# Reading an antibody interface on an XRE-family regulator

The target is an XRE-family transcriptional regulator from Methylobacterium, or possibly one domain of it. Its modelled binding site is an arginine-rich patch formed by a short loop and the helices around it.

Target sequence: MAGQPATDVDVRIGGRISAARIRARLTQRTVAAEIGVTAAQLQKYEKGTNRISGVALSIIAKLTGAPIASFFDVPETPAPLTARQTVDRAREHLLQAADLYVEARLVAGDVDSPRTLALVSEAA

The binder is an antibody Fv, numbered sequentially along VH and along VL.

Starting design: VH: QVQLVQSGSELKKPGASVKVSCKASEYTFTEDGINWVKQAPGQGFEWMGWIDAYAGEPTYAQGFTGRFVFSLDTSVSTAYLQISSLKAEDTATYYCANQDEVYLAYWGQGTTVTVSS VL: DVVMTQTPPSLPVNPGEPASISCRSSQSLDPDSPFQYLHWYLQKPGQSPQLLIYKVSNRFSGVPDRFSGSGSGTDFTLKISWVEAEDVGVYFCSQTIQGTETFGGGTKLEIK

Co-folded model of the target and the binder:
Amino acid sequence: MAGQPATDVDVRIGGRISAARIRARLTQRTVAAEIGVTAAQLQKYEKGTNRISGVALSIIAKLTGAPIASFFDVPETPAPLTARQTVDRAREHLLQAADLYVEARLVAGDVDSPRTLALVSEAA
Amino acid sequence: QVQLVQSGSELKKPGASVKVSCKASEYTFTEDGINWVKQAPGQGFEWMGWIDAYAGEPTYAQGFTGRFVFSLDTSVSTAYLQISSLKAEDTATYYCANQDEVYLAYWGQGTTVTVSS
Amino acid sequence: DVVMTQTPPSLPVNPGEPASISCRSSQSLDPDSPFQYLHWYLQKPGQSPQLLIYKVSNRFSGVPDRFSGSGSGTDFTLKISWVEAEDVGVYFCSQTIQGTETFGGGTKLEIK
Repeated sequence: MAGQPATDVDVRIGGRISAARIRARLTQRTVAAEIGVTAAQLQKYEKGTNRISGVALSIIAKLTGAPIASFFDVPETPAPLTARQTVDRAREHLLQAADLYVEARLVAGDVDSPRTLALVSEAA
Repeated sequence: QVQLVQSGSELKKPGASVKVSCKASEYTFTEDGINWVKQAPGQGFEWMGWIDAYAGEPTYAQGFTGRFVFSLDTSVSTAYLQISSLKAEDTATYYCANQDEVYLAYWGQGTTVTVSS
Repeated sequence: DVVMTQTPPSLPVNPGEPASISCRSSQSLDPDSPFQYLHWYLQKPGQSPQLLIYKVSNRFSGVPDRFSGSGSGTDFTLKISWVEAEDVGVYFCSQTIQGTETFGGGTKLEIK
């Protein structure tokens, strides 16, 4: 849906993209060309005004040498939960992270990893 | 071909400021990174940092985070290095260089700044 | 930062003879990333630097084919298969593996 406002999550991910690009000495122009967008569109991703796709993010991770997971938040410490609620919340986050990780690895051509396949199997 | 033309050499006293310009002759200025490199007399090179011409945000090497400012005027395809509170150790030739990927493809002719009392 | 150690510091050579310049990095420059991170520059007397070799072994446009680069890991070499008078100057390697750039100390090539 075009025009949806950015979230705080998108802003944080965008900031990490920018930092990784700068550490790699890459211009916005160079990275934008590699992911098939304009420099203006990449700047929107870096400012968090548009949400980046997993495909584009995996290419950026490869270009910059940054681990794909480094672009995402770690789970926050929640308000006190029961032990079961804590375990259930943690499992949910791990499954979500595994789904994104598998998507990024498939784009990178790393689909044969036993660890990746195990994560997908466990999510079922 | 990218051609970078720098402003003329400067003679300055300690405590003064200097602003070195670096004008690109090609459309690609707004598409590349501009790097600044210091060469003290009779010595090798120190990379001072760079600025993404499109993003406009400078990055400074350690040791160049205080008195050194990179800026751009994209309307005239020009990058600037400003050095404030000049010291004798700032005596050097300063180069701008156009970055292609991660290497410095094209260099300006250099601007010699001499700081003496 | 990655320290680049360049040898020899001075290299007198007769015209027509080969020359070899070594550059060693304090960290491996082998790519787990898409960029190979070692480059060679020449500063002729009274001139600004010019790029010779980028990404270990790629000759920049207009560089004669008597110049070649090789190496991997921490050890890199620039070779001139035969030296001409126009090759006089100071040769520098540089690395960019972590976004910062550091240069070797230089090798002054002179005609004997």

Every structure here is computed, and every effect comes from a model's assessment of the interface, not from measurement.

At the outset, target Arg25 lies among VH Asn35, Trp47, Trp50, Gln99 and Val102, and pairs with VL Glu101. Target Arg21 and Arg29 form salt bridges with VH Asp52 and Glu31, respectively. Each variant is built on the template, meaning the best design so far, and compared with it.

## CDR-H2 and the neighbouring loops

Q: Besides pairing with target Arg21, VH Asp52 lies against Thr27 and hydrogen-bonds to the Gln28 backbone. VH Tyr54 rests on target Gln28, Ala39 and Ala40, bonding to the backbone of the last. Is predicted binding enhanced by the VH D52F and Y54F variant?

A: No, greatly diminished, and the model cannot place the antibody reliably. Phenylalanine offers neither a charge nor a hydroxyl, which may explain the loss, but we cannot divide the blame between the replacements.

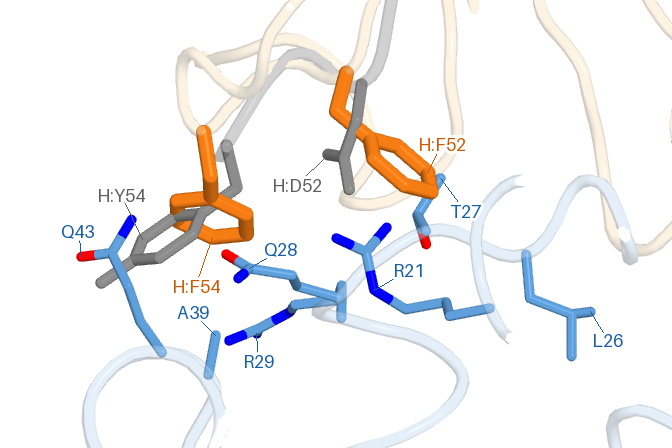
VH D52F and Y54F are laid onto the earlier pose near target Arg21, Thr27, Gln28 and Ala39, with old side chains gray, new ones orange and target residues blue. Here and below, any dashes link polar atoms that lie close in one sampled model; a bond that most other predictions lack is treated as absent in the text.

Q: VL Phe35, in CDR-L1, leans on target Leu26. Good or bad for predicted binding: VL F35Y?

A: Neither, so the template stands. Tyr35 makes no consistent contact with the target, which suggests that the Leu26 contact contributes little.

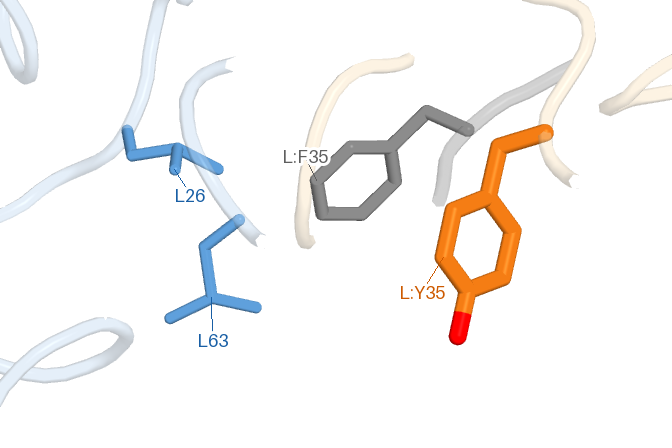
VL F35Y is shown with target Leu26 and Leu63.

Q: VH Trp50 spreads across target Ile22, Arg25 and Thr27. Should we expect VH W50V to leave binding intact, or change it?

A: Change it, much for the worse, and no dependable pose emerges. Valine is hydrophobic too, but probably far too small to replace a ring that spans three target residues.

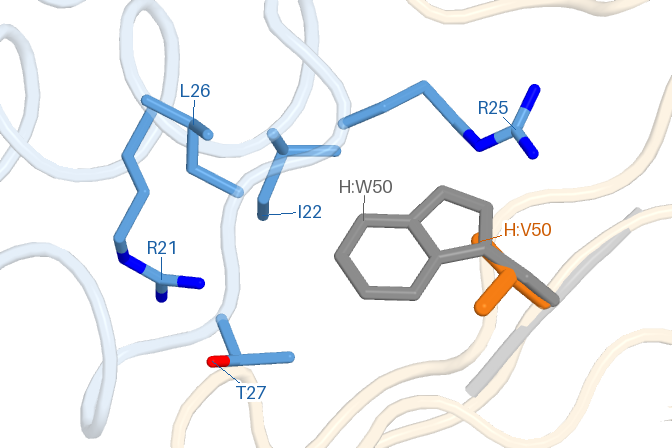
VH W50V is laid onto the earlier pose beside target Ile22, Arg25 and Thr27.

Q: Return to VH Asp52, with its links to target Arg21, Thr27 and Gln28. Would the VH D52P variant be predicted to bind weaker than the template, or stronger?

A: Probably neither; roughly equal, so we keep aspartate. The pose shifts and Pro52 settles against target Ile22. VH Asp32 gains a salt bridge to Arg29, and VH Trp50 and Val102 gain hydrogen bonds, while VH Asn35 loses its bond to Arg25 and Tyr54 leaves both target alanines. The gains seem to offset the losses.

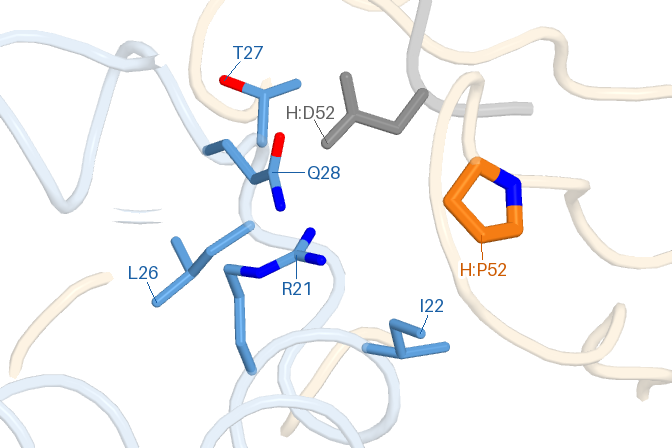
VH D52P is shown with target Arg21, Ile22, Thr27 and Gln28.

Q: VH Gly33, in CDR-H1, only grazes target Thr27. Is predicted binding enhanced by the VH G33D variant?

A: No, sharply diminished, with no trustworthy pose. An acid might seem suited to so many arginines, but there may be no room for a side chain here, or the loop may need glycine's flexibility.

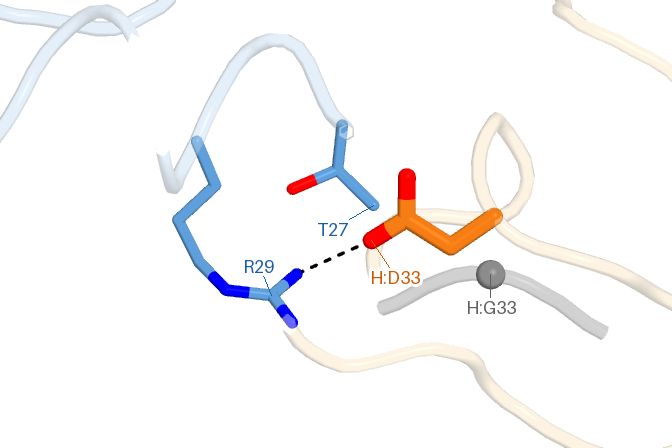
VH G33D is shown with target Thr27 and Arg29.

Q: VH Tyr54 still reaches over target Gln28 to Ala39 and Ala40. Good or bad for predicted binding: VH Y54S?

A: Good, by a wide margin, and this becomes the template. Ser54 stays against Gln28 and hydrogen-bonds to Arg21. The pose shifts: VH Glu31 gains a backbone-to-backbone bond with Arg29 and a contact with Ala39, and VH Asp32 pairs with Arg29. Meanwhile VH Asp52 releases Thr27 and Gln28, and VH Ala55 leaves Gln28. Removing the ring apparently lets CDR-H1 seat more closely.

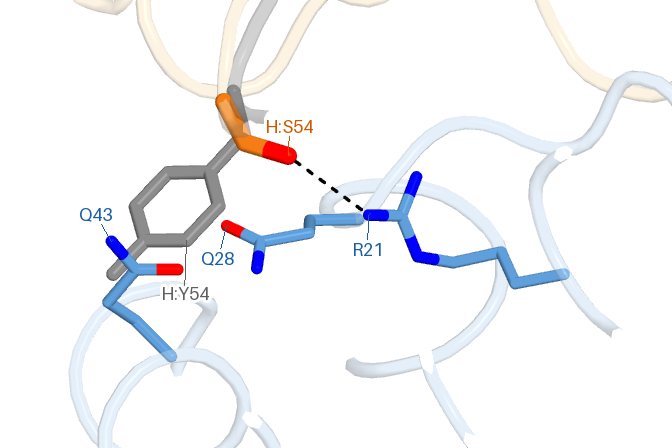
VH Y54S is shown with target Arg21, Gln28 and Gln43, the old binder laid onto the new pose.

Q: VH Asp52 now pairs with target Arg21 and touches Ile22. Should we expect VH D52Y to leave binding intact, or change it?

A: Change it, greatly for the worse. Tyr52 contacts Thr27 and bonds to the Gln28 backbone, but the pose moves, undoing the Ser54 bond to Arg21 and the recent gains of VH Glu31. Since compact, uncharged proline was tolerated in the earlier template, bulk may matter more than the missing charge.

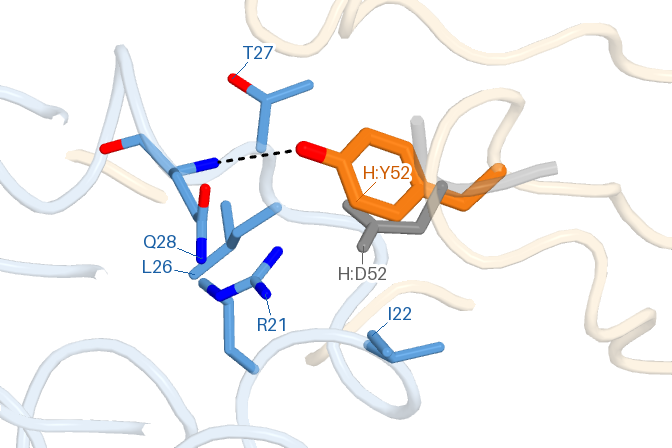
VH D52Y is shown with target Arg21, Ile22, Thr27 and Gln28.

## Across the VH loops

Q: VH Asp32 forms a salt bridge with target Arg29, while VH Ala55 brushes Ser18 and Ile22. Would the VH D32G and A55S variant be predicted to bind weaker than the template, or stronger?

A: Stronger, most likely, and both replacements enter the template. Gly32 only skims Thr27 and Arg29, and Ser55 skims Ile22, but the backbone of VH Thr28 gains a hydrogen bond to Arg29. Perhaps glycine lets the arginine approach the main chain, although neither replacement can be credited alone.

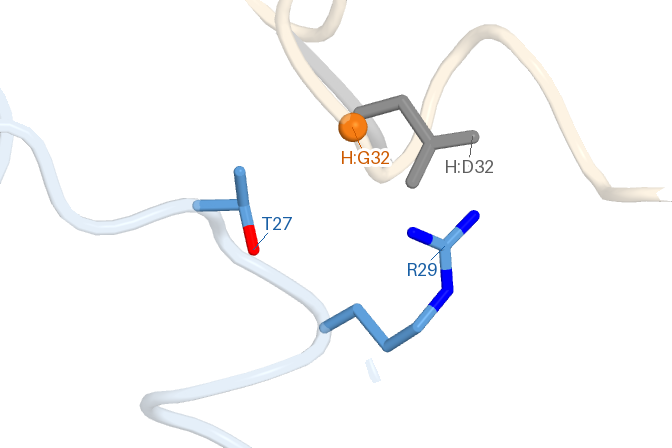
VH D32G is shown with target Thr27 and Arg29.

Q: VH Glu101, in CDR-H3, bonds through its backbone to target Thr30 and sits close to target Glu34. Is predicted binding enhanced by the VH E101S variant?

A: Yes, enhanced, and the template takes the serine. The backbone bond to Thr30 survives. The likely benefit is relief from repulsion between two negative charges: even an arginine-rich site can have an acidic edge.

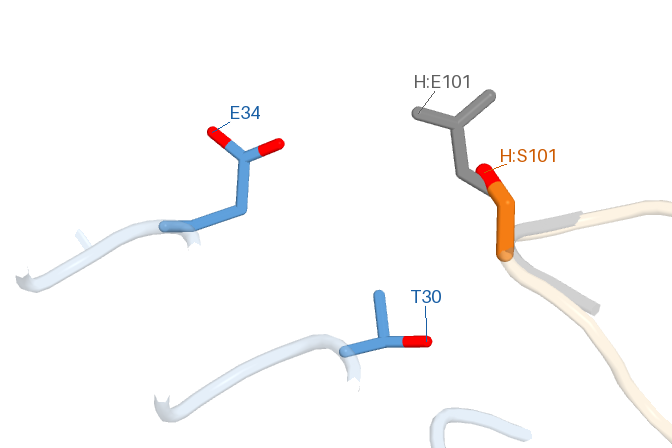
VH E101S is shown with target Thr30 and Glu34.

## The VL loops

Q: VL has its own Glu101, in CDR-L3, which lies against target Arg25 and forms a salt bridge with it. Good or bad for predicted binding: VL E101N?

A: Bad, severely so. Asn101 holds no lasting contact with the target. Shorter and neutral, it presumably can neither reach the arginine nor balance its charge. What a glutamate is worth depends on what it faces.

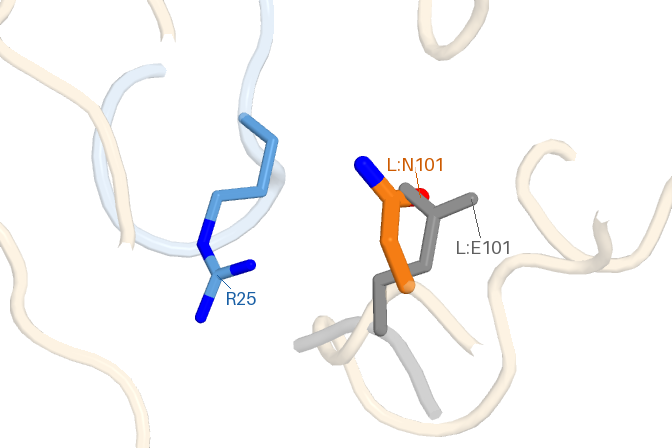
VL E101N is shown with target Arg25.

Q: VL Asp32, in CDR-L1, has no regular contact with the target. Should we expect VL D32N to leave binding intact, or change it?

A: Leave it intact, and the template is unchanged. Asn32 also stays clear of the target, so the charge here probably matters little.

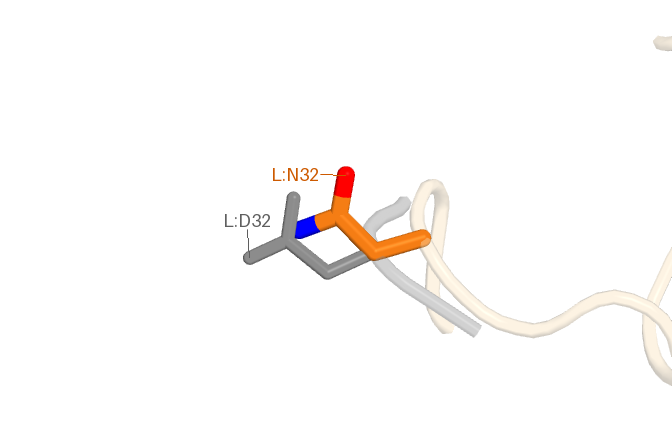
VL D32N is shown with no target residue near enough to draw.

## CDR-H2 with CDR-L1 and CDR-H1

Q: VH Ser54 bonds to target Arg21 and rests on Gln28. With the template altered elsewhere, would VH S54Y be predicted to bind weaker, or stronger?

A: Much weaker, most likely. The restored tyrosine touches Gln28, Gln43 and Lys47, but the Arg21 bond is gone. In both backgrounds, a small, well-placed hydroxyl appears to be worth more than a broad ring.

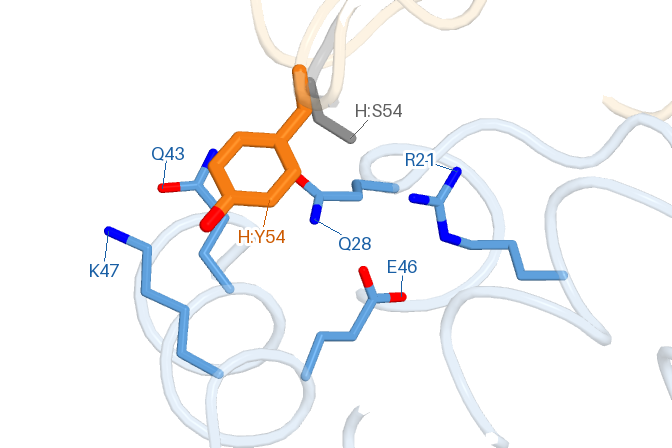
VH S54Y is shown with target Arg21, Gln28, Gln43 and Lys47.

Q: VH Ser55 lightly touches target Ile22, and VL Pro34 sits against target Leu63. Is predicted binding enhanced by the variant combining VH S55D and VL P34G?

A: No, heavily diminished, and the model settles on no convincing pose. Aspartate puts a charge beside a hydrophobic residue, while glycine removes a ring that supplies both contact and stiffness. Either or both could be responsible.

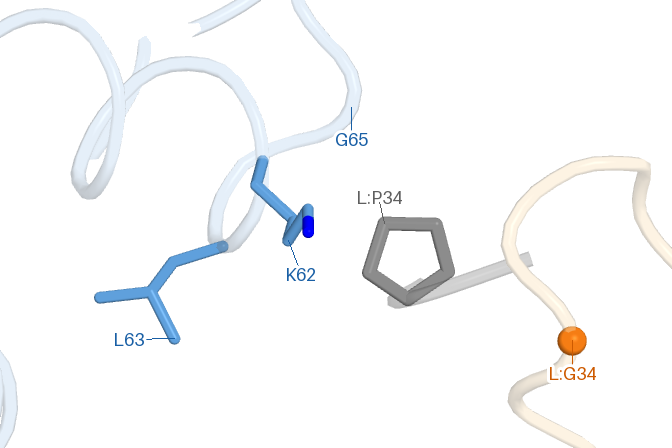
VL P34G is laid onto the earlier pose near target Lys62, Leu63 and Gly65.

Q: VH Trp50 now covers target Ile22 and Arg25 and hydrogen-bonds to the Ile22 backbone. Good or bad for predicted binding: VH W50I?

A: Very bad, again without a reliable pose. Isoleucine, like valine, lacks the flat face and the ring NH of tryptophan, so hydrophobicity alone seems insufficient.

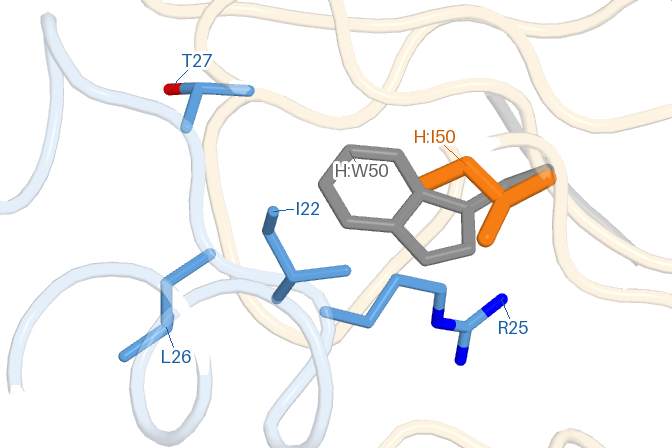
VH W50I is laid onto the earlier pose beside target Ile22, Arg25 and Thr27.

Q: VH Gly32 makes only glancing contact with target Thr27. Should we expect VH G32N to leave binding intact, or change it?

A: Change it, far for the worse. Asn32 merely brushes Thr27 and Arg29, and the bond from the VH Thr28 backbone to Arg29 disappears. That bond was also missing with aspartate here, suggesting that a side chain obstructs it.

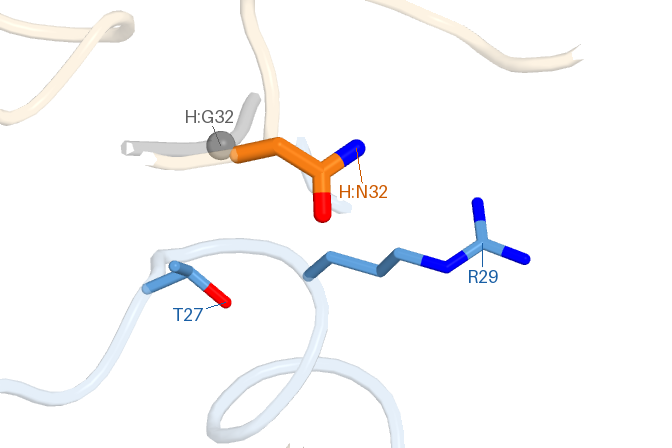
VH G32N is shown with target Thr27 and Arg29.

## The whole interface

The best design carries VH D32G, Y54S, A55S and E101S, with VL unchanged. Its interface is modelled with confidence, and it is predicted to bind far better than the starting design.

Final design: VH: QVQLVQSGSELKKPGASVKVSCKASEYTFTEGGINWVKQAPGQGFEWMGWIDASSGEPTYAQGFTGRFVFSLDTSVSTAYLQISSLKAEDTATYYCANQDSVYLAYWGQGTTVTVSS VL: DVVMTQTPPSLPVNPGEPASISCRSSQSLDPDSPFQYLHWYLQKPGQSPQLLIYKVSNRFSGVPDRFSGSGSGTDFTLKISWVEAEDVGVYFCSQTIQGTETFGGGTKLEIK

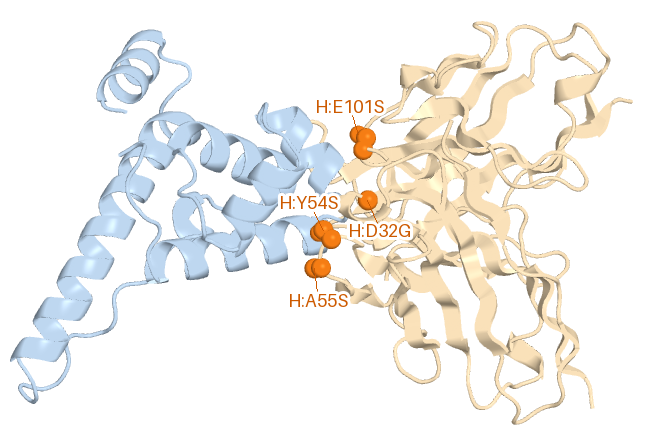
The final complex is shown with the target pale blue, the binder pale orange and the side chains that differ from the start as orange spheres.

So what does this target want? Around its Arg25, the predictions favor a broad aromatic at VH Trp50 and an acid at VL Glu101, supported by hydrogen bonds from VH Asn35 and Gln99 and VL Thr96 and Gly99. At target Arg21, they favor compact residues: VH Asp52 for a salt bridge and Ser54 for a hydrogen bond. Target Arg29 is held by VH Glu31 and the Thr28 backbone, with glycine preferred at VH positions 32 and 33. Near target Glu34, a small neutral residue suits VH position 101.

The predictions argue against aromatic rings at VH 52 and 54, smaller aliphatic side chains at VH 50, and a neutral amide at VL 101. They also disfavor adding acids simply because the site is basic: a negative charge seems useful where it has room to meet an arginine, and costly where it crowds the interface or faces another acid.